# Mutating a nanobody against a bacterial host attachment protein

The target is a host attachment protein from Gammaproteobacteria, possibly a single domain of it. Its binding site spans the ends of two helices and the loops that follow them, mixing hydrophobic side chains with charged ones.

Target sequence: MRTHAGVWIDHRSAIVVILADGKSSTATIASQTEKPSRTSGGSHQREPWAHQSVVAEDHRDREYRHALTRFYEAVGKAIARADDLYLVGSGEARKELLHYLEEHDRFTGRVRESKPAQEMTEAEMVAETRRFYHLPMQEAS

The binder is a 115-residue nanobody, and it starts as: EVQLVESGGGLVQTGDSLRLSCAASGSTISNRPMAWFRQAPGKQRELVARVGFLGKISYADFAKVRFTISRDTAKQTVYLQMSSLRPEDTAVYYCAVLIGGDRYWGQGTQVTVSS

Predicted complex (target, then binder):
């Protein structure tokens, strides 16, 4: 039984499509780095420890990196059993994901393609993934 | 159902070289993450060298200069070439492979380096 994965990714979210046995599933994973930098009610704008701004800045940097790490881990778990990966999205996020997957041994399949792509909806990514993997078994070798 | 069998260990003297082999059967290792670990008596198992699913090789600090990991896909074998061996390299050396997110270990091979 062959399982194919398609992932669209940037630093804010990933759309994961899994195709197996004619069935498909889709999930969107948020990086949780989308806490508003705009002040729409921003809890982080008034740090209780403003006198320790250097410490607060280091804390935010660590939290951002931890959030990205958890994000890449979640994507890795979603595709861990896949035999193939079709990867599209932002150049930096794609490279960081692949580095994370290799560094942490989260993927054991084959990366079929990695290329840039603009933001997609879930429906668009499902269609794109199906198009990529339903490219034919019809080519004789 | 992958099986890993390490071999090539033994008793050697300080300064000697030794090549460990890890033969795989039951599944291909061509695009699989693989690693060598070691465990000295009374210590935790520690990474020695690894090769990732994209082929990137990395080493623990103590191994960077003296050890080389390689893979022969035709023989389905991973090697650890060890040189300039020291008594602190004495340990059981284990091969590991990741398949489908699960880690599989060999039985280990003893390396003992005498003064």

Residues are numbered sequentially along each chain, not by an antibody scheme. All structures and binding outcomes here are computed predictions, with no experiment behind them. A script chooses the mutations, which are always in the binder, and each mutant is built from and compared with the current lead, the best design so far.

## 1. N31->Q

Does N31->Q leave binding intact?

Prediction: Yes, and it improves it. In CDR1, N31 only grazes the target's G109 and R110. Glutamine hydrogen-bonds to the backbone of target V111, and the neighboring binder residue R32 gains a bond to the backbone of target T108. These added bonds to the target's loop probably explain the gain. The mutant becomes the lead.

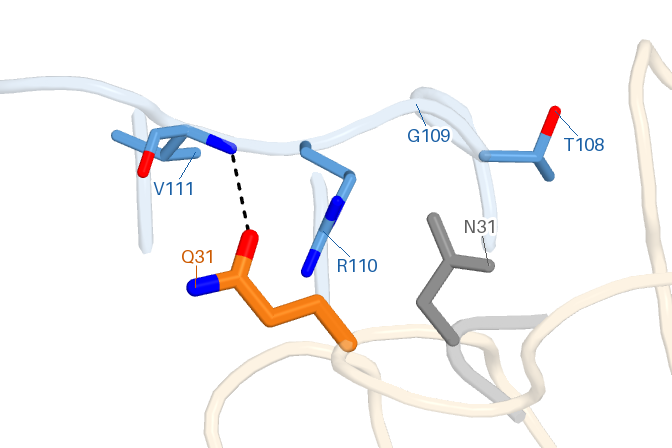
N31->Q beside target T108, G109, R110 and V111, with the old side chain gray, the new one orange and target residues blue. Only one of the repeated predictions is pictured each time, with dashes for its possible hydrogen bonds; the text counts only contacts that most of the models share.

## 2. P33->K

Does binding survive P33->K?

Prediction: No, it weakens sharply. P33, in CDR1, rests against target T108, but with lysine the complex has no reliable modelled arrangement. A long, charged side chain may be too much for this spot. The lead keeps proline.

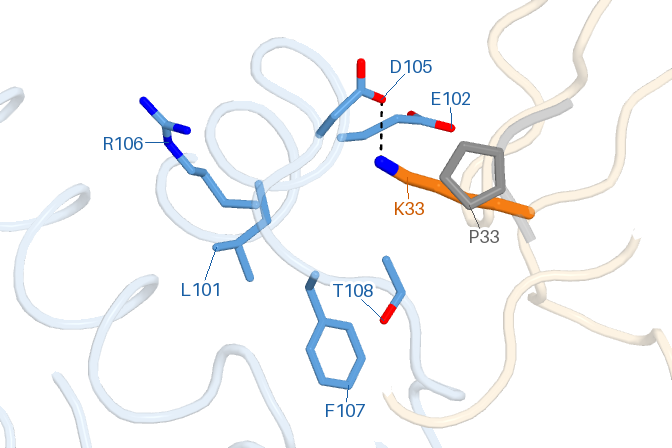
P33->K near target D105, F107 and T108.

## 3. R50->L

Is the R50->L mutant better, worse or a tie?

Prediction: Far worse. R50, in CDR2, forms a salt bridge with target D105 and a hydrogen bond to the backbone of target E102. Leucine's side chain can do neither, which is the likely reason no convincing complex emerges. Arginine stays.

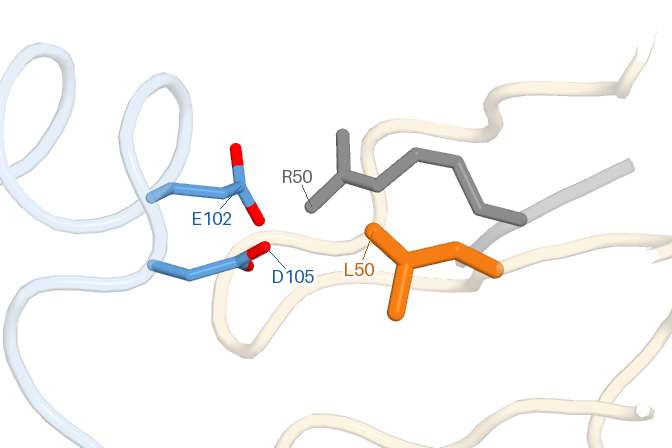
R50->L with target E102 and D105.

## 4. L98->N

Is L98->N bad news for binding?

Prediction: Yes, very bad news. The binder's L98, in CDR3, lies against target D105 and T108, and the asparagine mutant finds no dependable binding position. Asparagine is similar in size but polar, suggesting that leucine's hydrophobic surface matters here. The mutation is dropped.

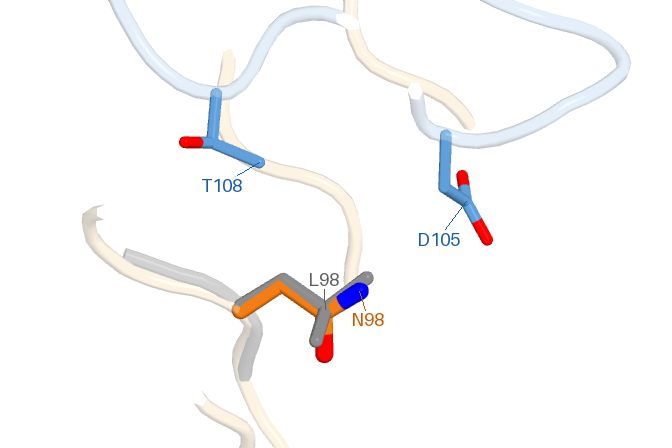
L98->N overlaid on the lead's pose, near target D105 and T108.

## 5. P33->S

Does P33->S preserve binding?

Prediction: Yes, and it improves it. Proline's contact with target T108 gives way to a hydrogen bond from serine to target D105. The binder's F53 also gains a backbone bond to target E102, while losing touch with target L98. A small hydroxyl side chain seems to suit a space beside aspartate where lysine does not fit. This is the new lead.

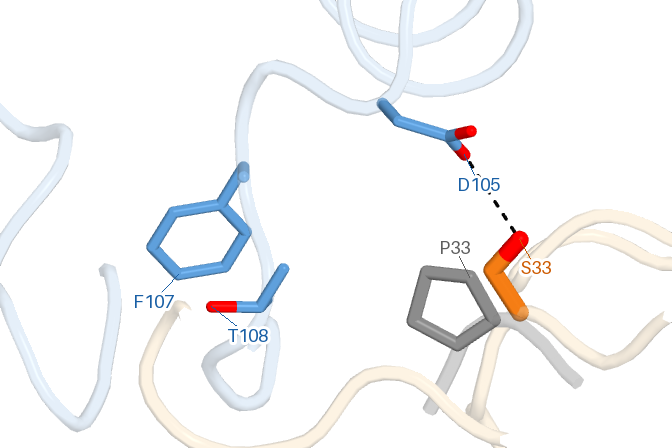
P33->S with target D105, F107 and T108.

## 6. F53->L

Does binding come through F53->L intact?

Prediction: No, it weakens severely. F53, in CDR2, nestles among target L101, E102, F107 and V111, a largely hydrophobic patch. With leucine, the binder cannot be placed with confidence. Hydrophobicity alone appears insufficient, and the shape of the flat ring probably matters. Phenylalanine stays.

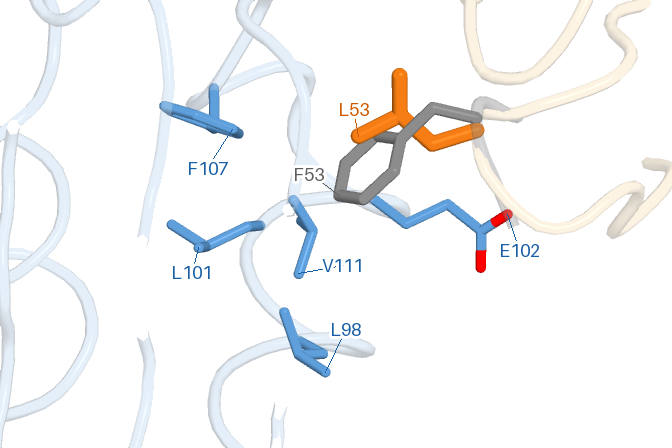
F53->L overlaid on the lead's pose, among target L98, L101, E102, F107 and V111.

## 7. G52->Y/L54->N/R103->Y

Better, worse or a tie for G52->Y/L54->N/R103->Y?

Prediction: Much worse. In CDR2, G52 skims target E102, while L54 leans on target L98 and E102. In CDR3, R103 only brushes target D105. The mutant yields no trustworthy complex. Crowding at 52 or lost hydrophobic contact at 54 could be responsible, but the three effects cannot be separated. None is kept.

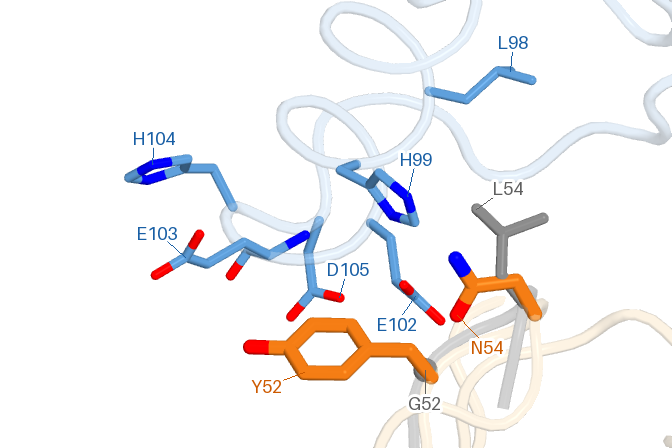
G52->Y and L54->N overlaid on the lead's pose, near target L98, H99 and E102.

## 8. S33->Q/L98->P/G100->T

Does S33->Q/L98->P/G100->T spell trouble for binding?

Prediction: Yes, binding is weaker. Glutamine at 33 loses serine's hydrogen bond to target D105, and proline at 98 still touches target T108 but not D105. Threonine at 100, in CDR3, trades glycine's backbone bonds to T108 for packing on target R81 and a hydrogen bond to target D83.

The binder's Q31 gains contacts with target R110 and V111, but its R32, R50 and G101 each lose a hydrogen bond. The losses seem to outweigh the gains, though no single mutation can be blamed. The lead is unchanged.

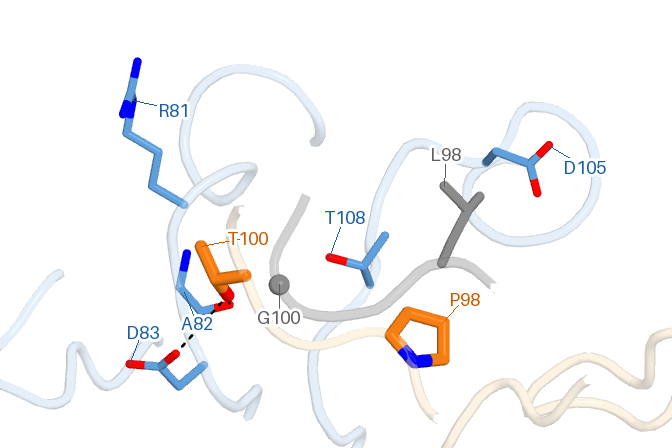
L98->P and G100->T with target R81, D83, D105 and T108.

## 9. R32->E/F53->V/I99->T

Does R32->E/F53->V/I99->T leave binding intact?

Prediction: No, it badly impairs binding. In the lead, R32 bonds to the backbone of target T108, F53 occupies the hydrophobic patch, and I99 in CDR3 hardly meets T108. No credible complex forms with the mutant. Losing the ring is a plausible cause, given F53->L, though the charge reversal at 32 or the change at 99 may contribute. All three are discarded.

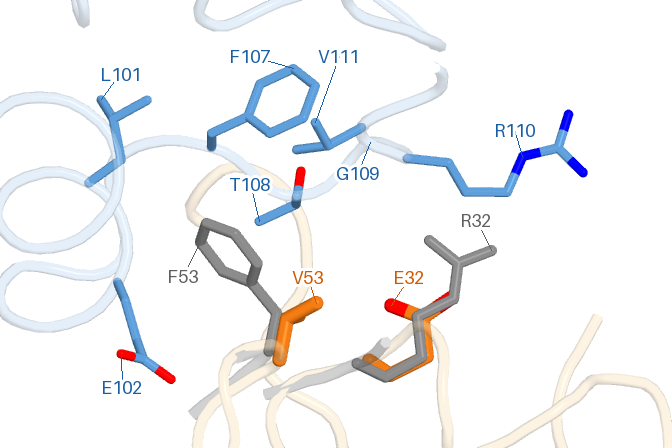
R32->E and F53->V overlaid on the lead's pose, near target L101, F107, T108 and V111.

## 10. G100->P

Does binding survive G100->P?

Prediction: Yes, and it improves. Glycine's backbone bonds to target T108 are replaced by proline packing against target R81 and D83. The binder's Q31 gains a backbone-to-backbone bond with target V111, and its F53 regains target L98.

There are costs: binder residues R32, R50 and G101 each lose a hydrogen bond, and R32 comes near the like-charged target R2. Proline may compensate by adding a compact contact surface and stiffening CDR3. This mutant takes over as lead.

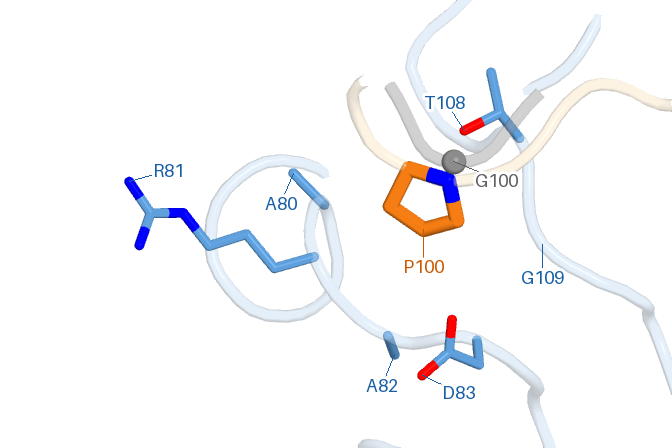
G100->P with target R81, D83, T108 and G109.

## 11. I99->N

Is I99->N better, worse or a tie?

Prediction: A tie. I99 now bonds through its backbone to target T108, whereas asparagine bonds to target D83. The binder's R32 also leaves the vicinity of target R2. Exchanging one hydrogen bond for another seems to net little, and the lead retains isoleucine.

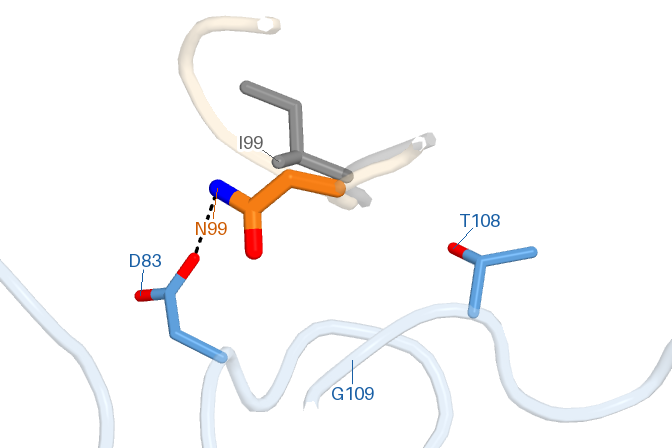
I99->N with target D83, T108 and G109.

## 12. P100->F

Is P100->F bad news for the binder?

Prediction: Yes, binding suffers greatly. Proline sits against target R81 and D83, but phenylalanine leaves the binder without a well-defined docking position. Its ring is probably too bulky for a site that accommodates glycine and proline. Proline stays.

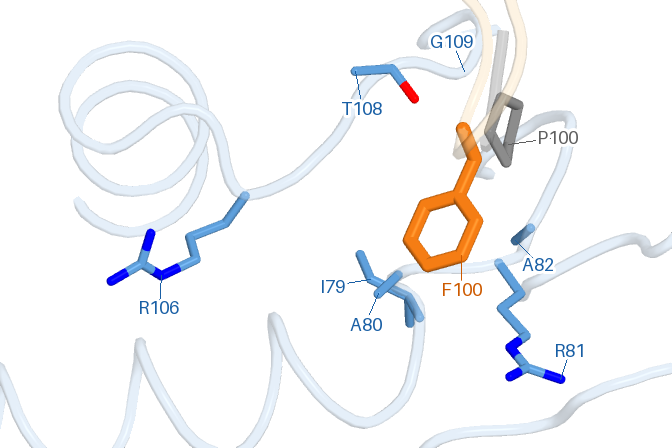
P100->F overlaid on the lead's pose, near target A80, R81, A82 and T108.

## 13. Q31->W/F53->Y/I99->T

Does Q31->W/F53->Y/I99->T preserve binding?

Prediction: No, it impairs binding heavily. Tryptophan keeps glutamine's packing and backbone bond with target V111. Tyrosine holds most of phenylalanine's contacts and adds bonds to the backbone of target L98 and E102, but loses target L101. Threonine gives up the backbone bond to target T108.

A hydroxyl may be unwelcome in the hydrophobic patch, but these modest changes do not clearly explain so large a drop, and no mutation is isolated. The lead stands.

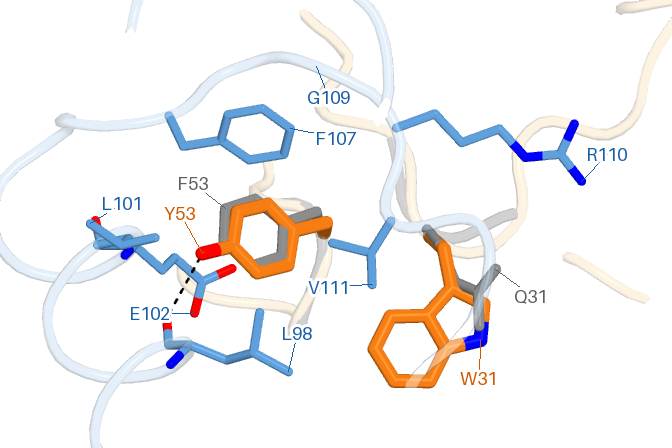
Q31->W and F53->Y with target L98, L101, E102, F107 and V111.

## 14. S30->T/L54->N/K56->V

Does binding come through S30->T/L54->N/K56->V intact?

Prediction: No, it weakens drastically. S30, in CDR1, scarcely reaches target R110. L54 contacts target L98, H99 and E102, and K56, also in CDR2, lies along E102 and forms a salt bridge with target E103. The mutant settles into no reliable complex. Both mutants containing L54->N fare badly, but neither tests it alone, and this one also removes a charge pair. Nothing carries forward.

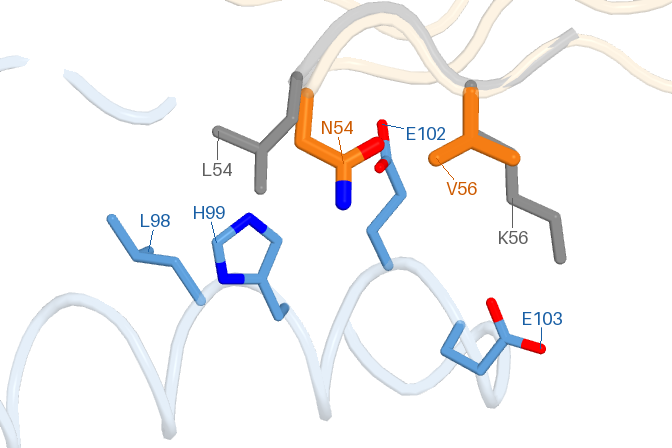
L54->N and K56->V overlaid on the lead's pose, near target L98, H99, E102 and E103.

## 15. S58->T/I99->N/R103->M

Better, worse or a tie for S58->T/I99->N/R103->M?

Prediction: Better. Binder positions 58 (CDR2) and 103 (CDR3) make no lasting target contact before or after. Asparagine at 99, like isoleucine, bonds through its backbone to target T108, here to T108's own backbone, and the binder's P100 picks up target G109. Since I99->N alone ties, the gain seems to need at least one of the other mutations, though the contacts do not show why. All three enter the lead.

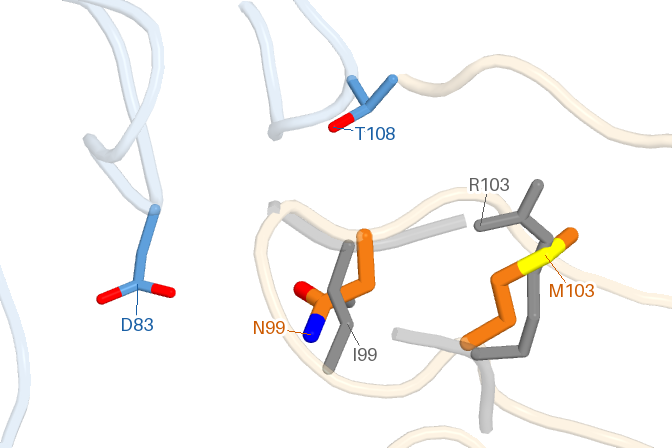
I99->N and R103->M, with target D83 and T108.

## 16. Q31->N

Does Q31->N spell trouble for binding?

Prediction: No, it makes little difference. Both residues pack against target R110 and V111 and pair with V111's backbone. Asparagine loses glutamine's bonds to target R110 and R112 but adds another to V111. The binder's E1 gains a salt bridge with target R2, and its K56 packs against target E103. Glutamine's earlier advantage apparently depends on the rest of the design. The lead keeps it.

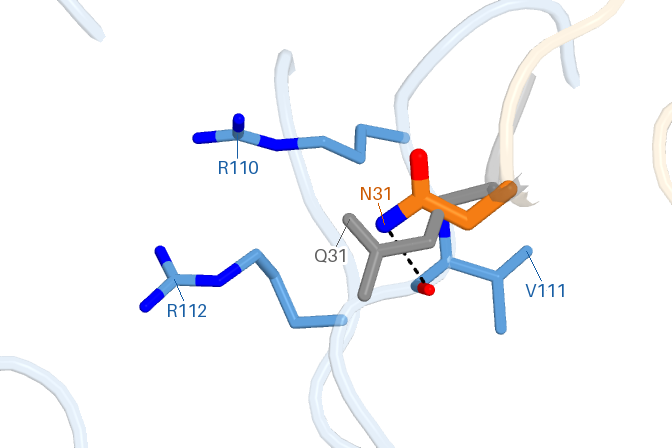
Q31->N with target R110, V111 and R112.

## 17. L98->K

Does L98->K leave binding intact?

Prediction: No, it greatly impairs binding. Lysine touches target T108 just as leucine does. However, the binder's P100 loses target G109 and its R32 approaches the like-charged target R110, even as its K56 gains contacts with target E103. These shifts explain the drop only partly. As with asparagine, the position seems to dislike a polar group. Leucine stays.

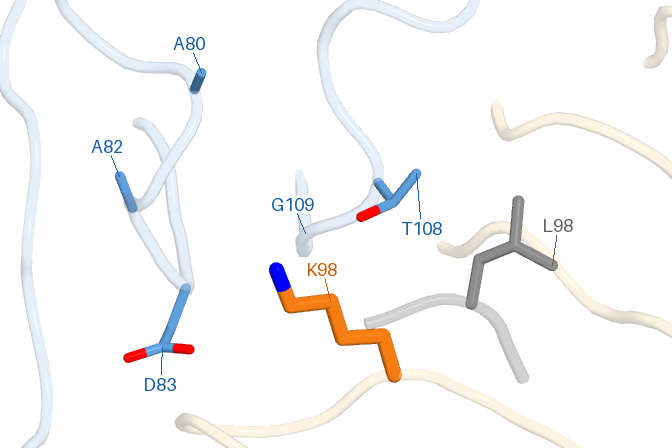
L98->K with target D83, T108 and G109.

## 18. G55->M

Does binding survive G55->M?

Prediction: No, it weakens markedly. Glycine and methionine at this CDR2 position both make a backbone bond to target E102, so the contacts offer no explanation. The turn may need a backbone shape that glycine adopts more easily. The mutation is not kept.

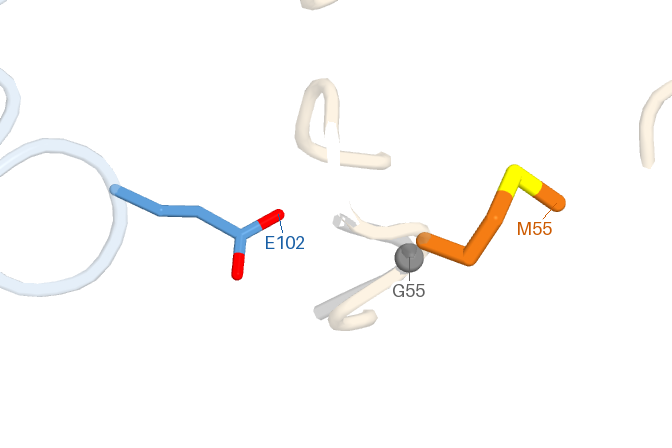
G55->M beside target E102.

## What this target wants from a binder

The best design is the mutant from trial 15, which carries N31->Q/P33->S/S58->T/I99->N/G100->P/R103->M. It is predicted to bind far better than the starting nanobody, and its interface is modelled with confidence.

Final sequence: EVQLVESGGGLVQTGDSLRLSCAASGSTISQRSMAWFRQAPGKQRELVARVGFLGKITYADFAKVRFTISRDTAKQTVYLQMSSLRPEDTAVYYCAVLNPGDMYWGQGTQVTVSS

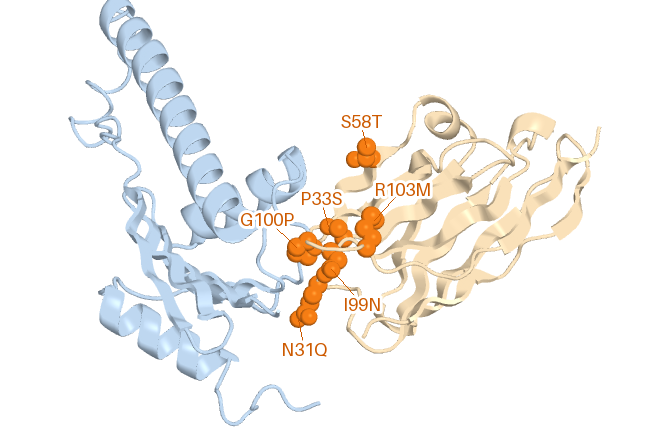
The final complex, with the target pale blue, the binder pale orange and side chains that differ from the start as orange spheres.

In CDR2, the predictions favor phenylalanine at 53 against target L98, L101, E102, F107 and V111, and arginine at 50 paired with target D105. The backbone from binder F53 through K56 bonds to target E102, with glycine preferred at 55. L54's packing and K56's salt bridge to target E103 also look worth keeping, though neither is tested alone.

In CDR1, they favor glutamine or asparagine at 31, against target R110 and V111. Position 33 does best with a small serine, although its bond to target D105 is not among the final design's contacts.

In CDR3, they favor leucine at 98 on target T108 and proline at 100 against target R81 and G109. Position 99 accepts isoleucine or asparagine. T58 and M103 help only as part of a tested combination, for reasons that remain unclear.

The predictions argue against long or bulky side chains at binder positions 33, 55 and 100, polar ones at 98, and losing the charge at 50 or the phenylalanine at 53.